# Mutating a minibinder against flagellar protein FliT

Our target was the flagellar protein FliT from Halomonadaceae.

Target sequence: MSASTTAHGQSSQQALLENYETLLSRVEYMHELANAEQWAELIDQRTSYVVLVEQLRELDATVVLDVPAQQRKAELLESILEHDVDIRRHLLARRDELGKLIGVTQRQRDLHRAYAPQQNAAASYSSDDTGSTEST

Starting binder: SLRERIRRLLAEYRELVRSGSASKEVIDEYEYALIDLALEVMDDWDRSVRSFWRDPFRFFRRR

Structure prediction before any mutation:
Amino acid sequence: MSASTTAHGQSSQQALLENYETLLSRVEYMHELANAEQWAELIDQRTSYVVLVEQLRELDATVVLDVPAQQRKAELLESILEHDVDIRRHLLARRDELGKLIGVTQRQRDLHRAYAPQQNAAASYSSDDTGSTEST
Amino acid sequence: SLRERIRRLLAEYRELVRSGSASKEVIDEYEYALIDLALEVMDDWDRSVRSFWRDPFRFFRRR
């Protein structure tokens, strides 16, 4: 009865905090990938990371934390979110850089949005732009 | 889903890079699309996390 529940509760707290520690390790690795400009690997890791977050949300909803565990969770979350903000900043900067390199300007994107995206194909956007530039 | 679209696009990107036959412009276009989708996933995740990690009542279903 109570002994059983208490033992299970402590085990659940430990499992939850271990999952938050794992999540922090993953976001730290992704932050390293961003600093190293390993964009494809970063994005690949991000897709796995989202699954971990989903699993963690489900576990967290079932676990009651004592005060020390709540404090530790808060510390872990703060660190995770700080890394995530910086990772996003890296990705935004890279997207802007690539947009300039491939000719995807704010003007061009705005004109396409104004016509509604009935085509849903990047090829049609590229075709139109290329065709108007070439004499053919 | 967004995650499925990202994984498919990653596979195509990696194949293009491995083959060595794609132009720099094509590689850049794939990378741009990947980052754009990743940012969409991060936006959805951020909204979800703020709701989840800031809602104290989620934890009181059992005692």

All the structures and binding effects here were computed, and would need experiments to confirm them.

## Trial 1: Leucine in place of Ile6, alanine in place of Trp45

Ile6, in the binder's first helix, rested on the target's Thr47. Trp45, in the second, lay against the target's Tyr49, Val53, Leu81 and Asp84. This variant brought a gain in predicted affinity and became the baseline, the design later mutations built on.

Leu6 reached target Ile43 as well as Thr47. Ala45 had no lasting partner, but binder Asp46 gained a salt bridge to target Arg88. Removing the bulky ring may have let the helix settle, though either mutation could have been responsible.

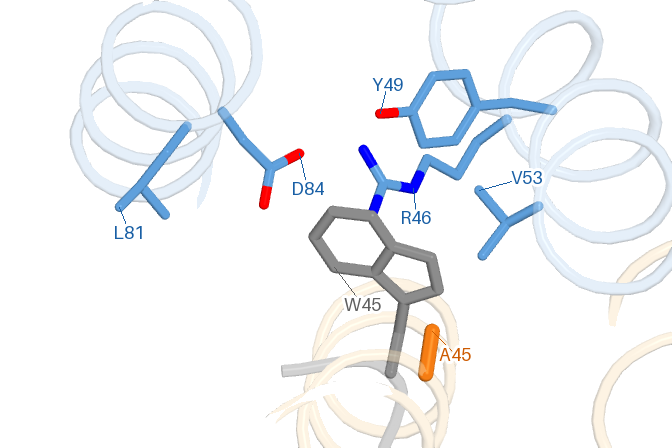
Alanine (orange) in place of Trp45 (gray), with target residues including Tyr49, Val53, Leu81 and Asp84 in blue. Each close-up shows one of several predicted models, with close polar atoms joined by dashes; the text counts only contacts that most of the models share.

## Trial 2: Serine in place of Glu31, arginine in place of Phe52

In the second helix, Glu31 formed a salt bridge with target Arg94 and touched Leu98, while Phe52 leaned on target Arg57. What happened to predicted binding was that it fell sharply, so the baseline stayed.

Ser31 lost the salt bridge, and Arg52 put a positive charge beside Arg57. Both changes plausibly hurt the electrostatic fit.

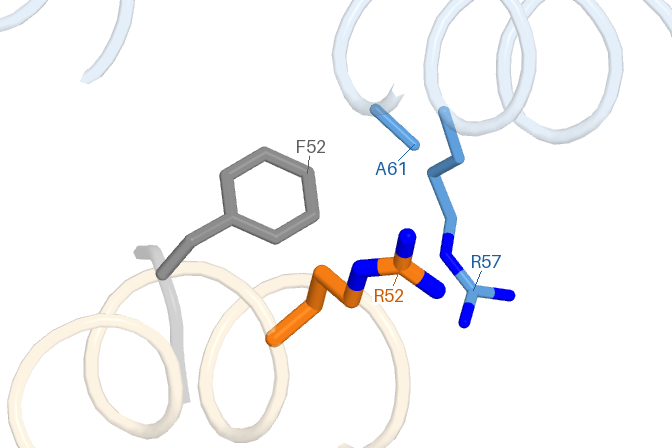
Arginine in place of Phe52 near target Arg57 and Ala61, with the old binder overlaid on the new pose.

## Trial 3: Leucine in place of Tyr32, alanine in place of Ile35, asparagine in place of Ser48

Along the same helix, Tyr32 covered the target's Arg95, Leu98, Gly99 and Ile102, Ile35 met its Leu91 and Arg94, and Ser48 hydrogen-bonded to its Arg57. The computed verdict was reduced binding, and nothing was kept.

Leu32 missed Gly99, Ala35 touched only Arg95, and Asn48 just grazed Arg57. The smaller side chains at 32 and 35 probably covered the target helix less well.

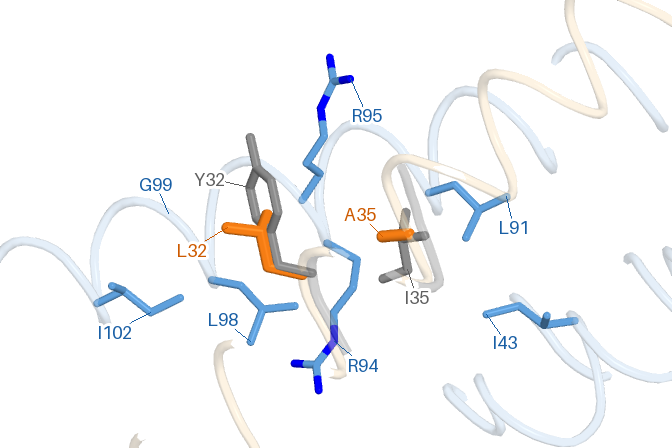
Leucine in place of Tyr32 and alanine in place of Ile35, with target Leu91, Arg94, Arg95 and Leu98.

## Trial 4: Aspartate in place of Tyr32, tyrosine in place of Asp36, leucine in place of Val41

Tyr32 lay across the target helix at Arg95, with which binder Asp36 formed a salt bridge. Val41 only brushed target Val50. Predicted affinity declined from the baseline, and the variant was dropped.

Asp32 took over the bridge and hydrogen-bonded to target Gln108 and His112, Tyr36 met Arg95 and His112, and Leu41 rested on Val50. Those additions may not have repaid the loss of the ring at 32.

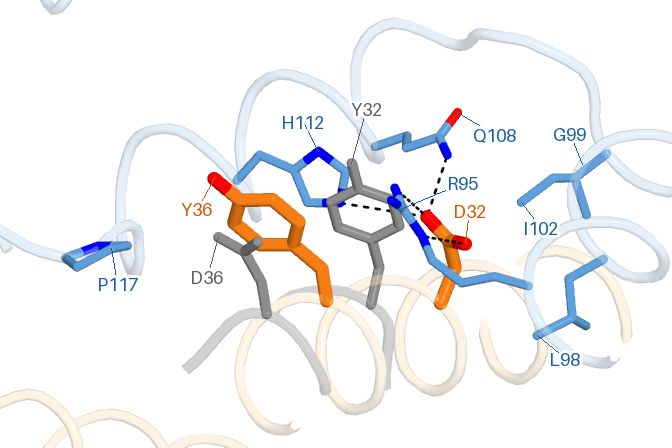
Aspartate in place of Tyr32 and tyrosine in place of Asp36, with target Arg95, Gln108 and His112.

## Trial 5: Tyrosine in place of both Leu6 and Phe60

Leu6 sat against target Ile43 and Thr47, while Phe60, in the binder's terminal loop, had no regular partner. For this binder, the pair greatly hindered modelled binding and was discarded.

Tyr6 hydrogen-bonded to the backbone of target Ala40 but left Thr47, and the binder shifted. The ring may have been too large for the leucine's place.

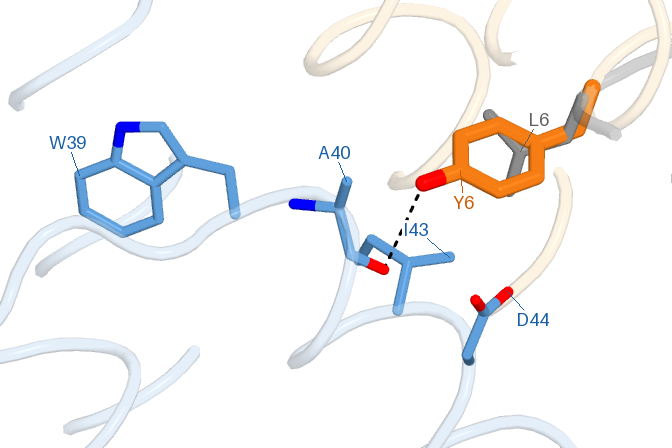
Tyrosine in place of Leu6 near target Ala40 and Ile43, with the old binder overlaid on the new pose.

## Trial 6: Aspartate in place of Glu31, leucine in place of Ile35

Both old residues engaged target Arg94, Glu31 by charge and Ile35 by packing that extended to Leu91. I'd call this variant a heavy loser for predicted binding, and the baseline stood.

Asp31, one carbon shorter, lost the salt bridge, while Leu35 kept its partners and added target Arg95. That suggested reach mattered as well as charge, although leucine's different branching could also have cost something.

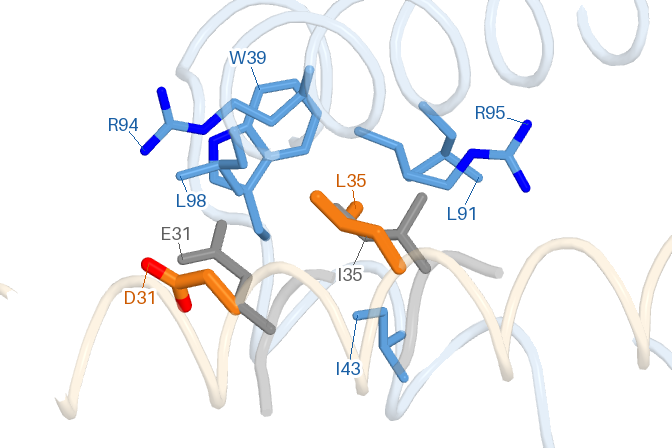
Aspartate in place of Glu31 and leucine in place of Ile35, with target Leu91, Arg94, Arg95 and Leu98.

## Trial 7: Valine in place of Leu34, arginine in place of Ile35

These second-helix neighbours made hydrophobic contacts, Leu34 with target Ile43 and Ile35 with target Leu91 and Arg94. The variant gave a large loss in predicted affinity and was set aside.

Its placement was too uncertain to read contacts from. My guess is that arginine fitted poorly in a greasy site flanked by the target's own arginines.

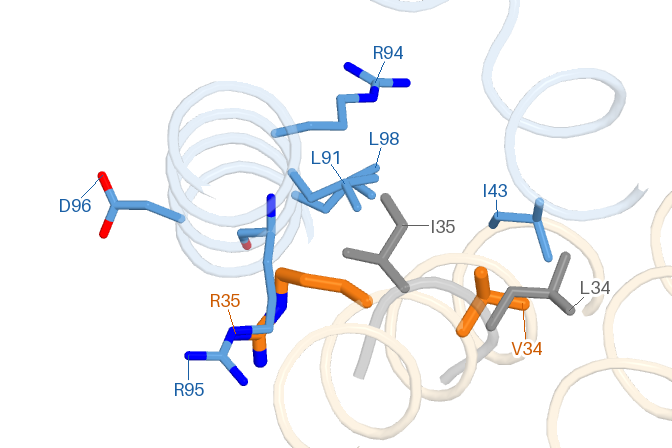
Valine in place of Leu34 and arginine in place of Ile35, laid onto the earlier pose near target Ile43, Leu91 and Arg94.

## Trial 8: Aspartate in place of Leu6, methionine in place of Phe59

Leu6 touched target Ile43 and Thr47, whereas Phe59, in the loop, touched nothing consistently. Predicted binding went down, so neither mutation survived.

Neither new residue held a contact, and the binder moved, its second helix picking up target Trp39. A charge probably could not substitute for leucine's nonpolar surface.

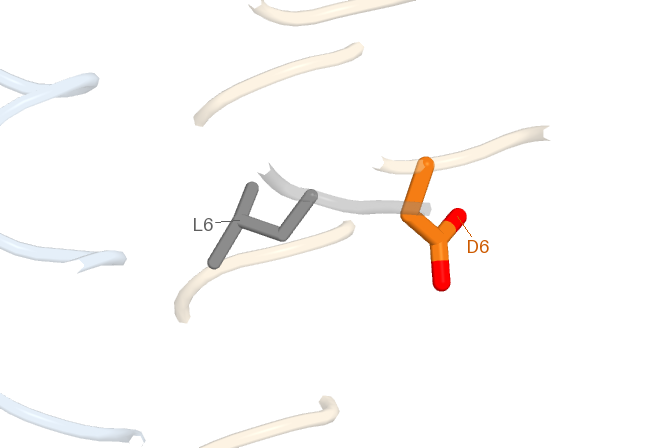
Aspartate in place of Leu6, with the old binder overlaid on the new pose and no target residue near enough to draw.

## Trial 9: Aspartate in place of Phe52, lysine in place of Phe57, serine in place of Phe59

Of these three rings, only Phe52 had a steady partner, target Arg57. The verdict was roughly unchanged predicted binding, and the baseline was retained.

None of the replacements engaged the target persistently. Binder Ser48 lost its hydrogen bond, while binder Glu29 gained a salt bridge to target Arg109. The rings seemed dispensable in this setting.

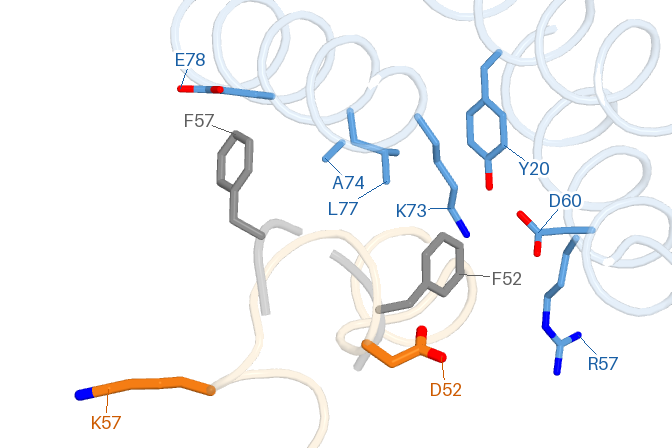
Aspartate in place of Phe52 and lysine in place of Phe57, with target Tyr20, Arg57 and Leu77.

## Trial 10: Leucine in place of Glu29, phenylalanine in place of Asp36, tyrosine in place of Ser48

Glu29 touched the target's Ile102, Asp36 paired with its Arg95, and Ser48 hydrogen-bonded to its Arg57. Computed affinity dropped far below the baseline, and all three mutations were abandoned.

Leu29 kept Ile102 and Tyr48 lay on target Val53 and Arg57, but Phe36 scarcely reached Arg95. Binder Leu34, Phe52 and Trp53 also lost contacts. The missing salt bridge and disturbed packing were both plausible causes.

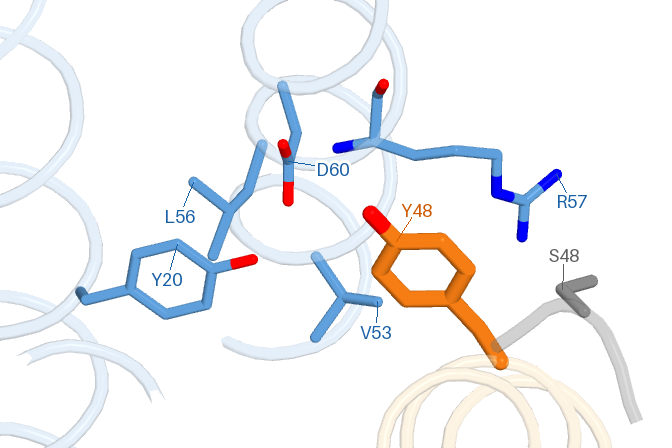
Tyrosine in place of Ser48, with target Val53, Leu56 and Arg57.

## Trial 11: Arginine in place of Asp28, tyrosine in place of Glu31, leucine in place of Ile35

Asp28 and Glu31 both touched target Leu98, Glu31 bridged to target Arg94, and Ile35 sat against that arginine and Leu91. Together, the mutations strongly hindered predicted binding and were not kept.

Arg28 added target Ile102, Tyr31 hydrogen-bonded to target Trp39 and Arg94, and Leu35 traded Leu91 for the target's Trp39 and Arg95. Hydrogen bonds may have been a poor exchange for the salt bridge, but leucine again clouded the comparison.

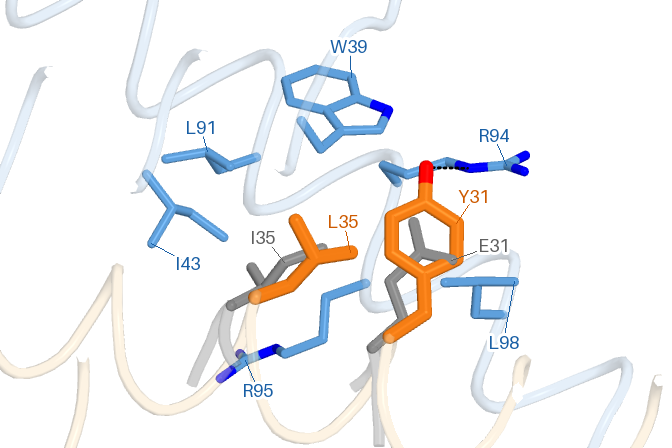
Tyrosine in place of Glu31 and leucine in place of Ile35, with target Trp39, Arg94 and Arg95.

## Trial 12: Arginine in place of Glu29, isoleucine in place of Ser48, glutamate in place of Ser51

In the second helix, Glu29 rested on target Ile102, Ser48 hydrogen-bonded to target Arg57, and Ser51 had no stable contact. I'd call this set a winner for predicted binding, and all three mutations entered the baseline.

Ile48 packed against target Val53 and Arg57, and Glu51 formed a salt bridge with Arg57. Binder Val49 gained the target's Val53 and Leu81. Better hydrophobic cover and charge pairing probably outweighed any repulsion between Arg29 and nearby target Arg109.

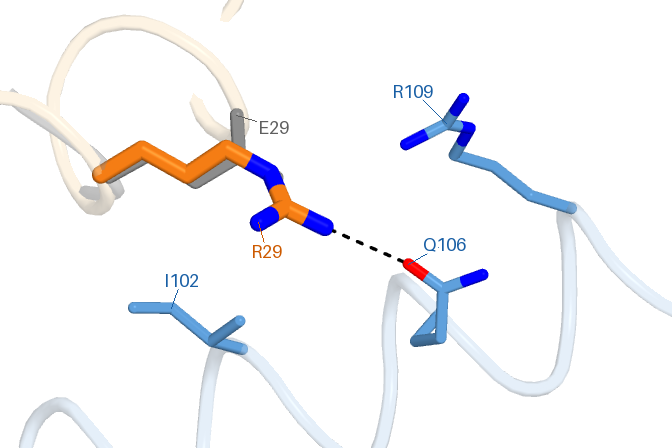
Arginine in place of Glu29, with target Ile102, Gln106 and Arg109.

## Trial 13: Glutamate in place of both Leu10 and Asp36, lysine in place of Ala45

Leu10, in the first helix, nestled among target Ala40, Ile43 and Asp44. Asp36 paired with target Arg95, and Ala45 skimmed target Val50 and Val53. This variant showed a steep loss of predicted affinity and went no further.

Glu36 preserved the bridge and Lys45 touched Val50, but Glu10 retained only Ala40 and the binder shifted. Putting an acid into a packed site beside Asp44 was the likeliest problem.

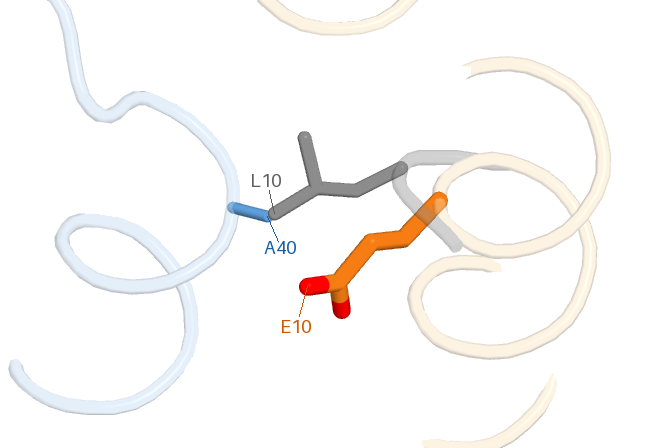
Glutamate in place of Leu10 near target Ala40, with the old binder overlaid on the new pose.

## Trial 14: Alanine in place of Arg3, glutamate in place of Asp46, histidine in place of Phe59

Arg3, early in the first helix, lay on target Val50 and Val51. Asp46 bridged to target Arg88 but sat near the target's similarly charged Asp84, and Phe59 had no steady partner. Predicted binding went up, and this became the baseline.

Ala3 kept Val50, and His59 stayed unengaged. Glu46 held the bridge without the close approach to Asp84, which binder Met42 now touched. Relief of repulsion was a reasonable explanation, though that mutation was never tested alone.

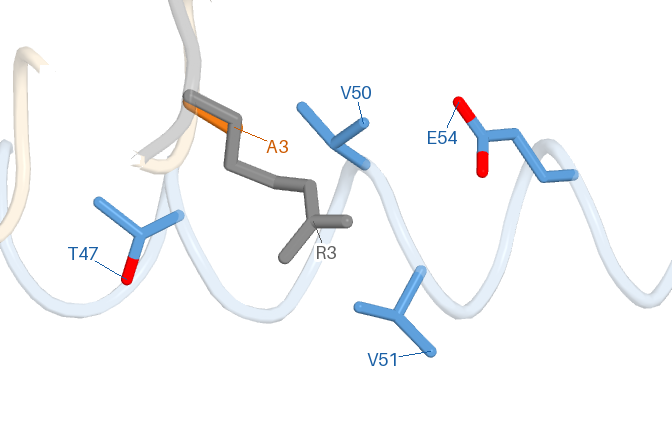
Alanine in place of Arg3, with target Thr47, Val50, Val51 and Glu54.

## Trial 15: Isoleucine in place of Phe52, tyrosine in place of both Trp53 and His59

Late in the second helix, Phe52 met the target's Tyr20 and Arg57, and Trp53 its Ala74 and Leu77. His59 lacked a partner. The modelled verdict was much weaker binding, leaving the baseline intact.

Ile52 and Tyr53 kept those partners, Ile52 added Leu77, and Tyr59 remained free. The contacts did not explain so large a drop.

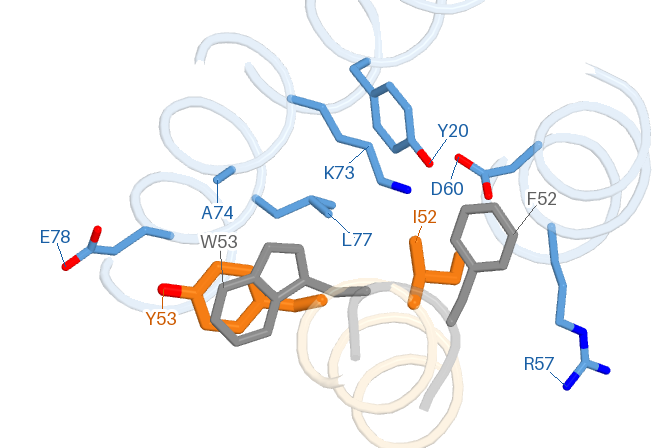
Isoleucine in place of Phe52 and tyrosine in place of Trp53, with target Tyr20, Arg57, Ala74 and Leu77.

## Trial 16: Arginine in place of Tyr32, tyrosine in place of Trp53

Tyr32 spanned the target from Arg95 to Ile102, and Trp53 covered target Ala74 and Leu77. Expected affinity declined steeply from the baseline, and the pair was rejected.

No reliable bound arrangement emerged. Arg32 may have been repelled by Arg95, and a second poor result with Tyr53 hinted that tryptophan's larger ring mattered.

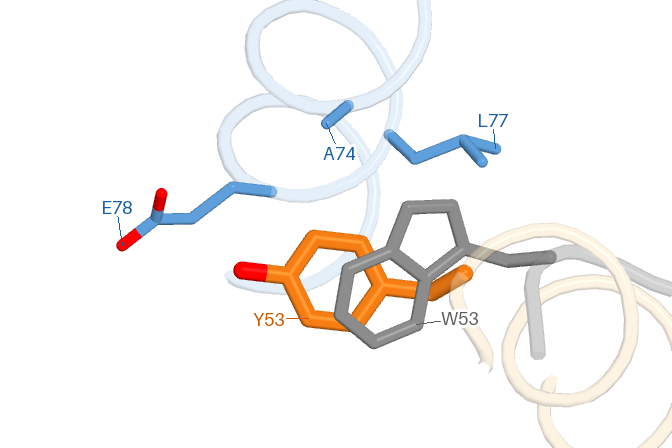
Tyrosine in place of Trp53, with target Ala74, Leu77 and Glu78.

## Trial 17: Leucine in place of Asp28, valine in place of Ile35, tyrosine in place of His59

Asp28 touched the target's Leu98 and Ile102, Ile35 its Leu91, Arg94 and Arg95, and His59 nothing consistently. For this binder, the set was about neutral for predicted binding and was not adopted.

Leu28 met target Leu101 and Ile102, Val35 retained Leu91 and Arg95, and Tyr59 found no partner. Valine branches at the same carbon as isoleucine, which may explain why it was tolerated.

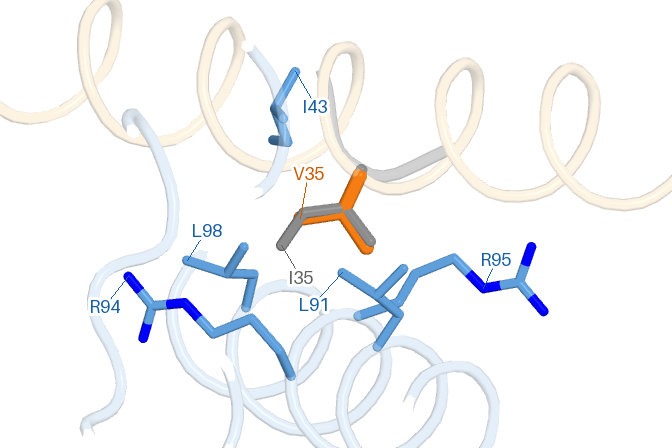
Valine in place of Ile35, with target Leu91, Arg94 and Arg95.

## Trial 18: Arginine in place of Lys24, tyrosine in place of Leu39, glutamine in place of Arg50

Along the second helix, Lys24 glanced off target Leu101, Leu39 fitted among target Leu91, Leu92 and Arg95, and Arg50 lay on target Leu81. I'd call this variant a big loser for predicted binding, and it was dropped.

The binder could not be placed with confidence. Tyrosine may have overfilled the leucine's hydrophobic site, but I couldn't rule out the other mutations.

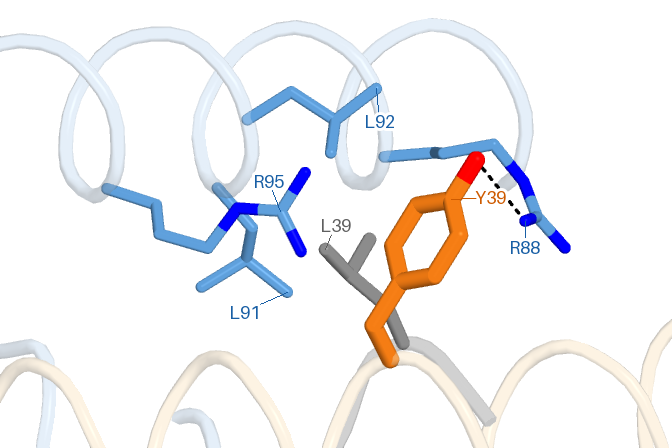
Tyrosine in place of Leu39, with target Arg88, Leu91, Leu92 and Arg95.

## The final design and what FliT favored

The best design came from trial 14 and carried the mutations of trials 1, 12 and 14. It had a confidently modelled interface and was predicted to bind far better than the start.

Final binder: SLAERLRRLLAEYRELVRSGSASKEVIDRYEYALIDLALEVMDDAERIVREFWRDPFRHFRRR

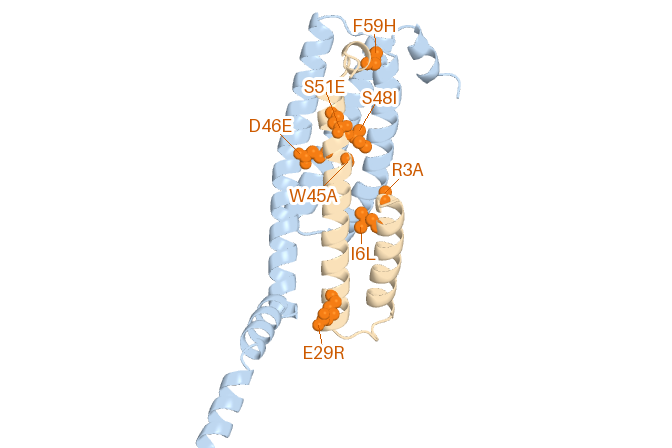
The final complex, with the target pale blue, the binder pale orange and side chains that differ from the start as orange spheres.

So what did this target want? The predictions favored aliphatic side chains on its hydrophobic surfaces: binder Leu6, Leu10 and Leu34 around target Ile43, and Leu39 with isoleucine or valine at 35 around target Leu91. They also favored binder Ile48 over target Val53, with the aromatic Tyr32 and Trp53 toward either end of the second helix.

The target's arginines were best met by acids of suitable reach: binder Glu31 for Arg94, Asp36 for Arg95, and Asp43 and Glu46 for Arg88. Binder loop positions 57 and 59 seemed permissive.

The predictions went against acids at binder positions 6 and 10, tyrosine at 6, 39 or 53, arginine facing the target's arginines, and giving up the salt bridge to Arg94. Extra contacts alone did not ensure better predicted binding. Because every trial combined mutations, each of these preferences remained an inference.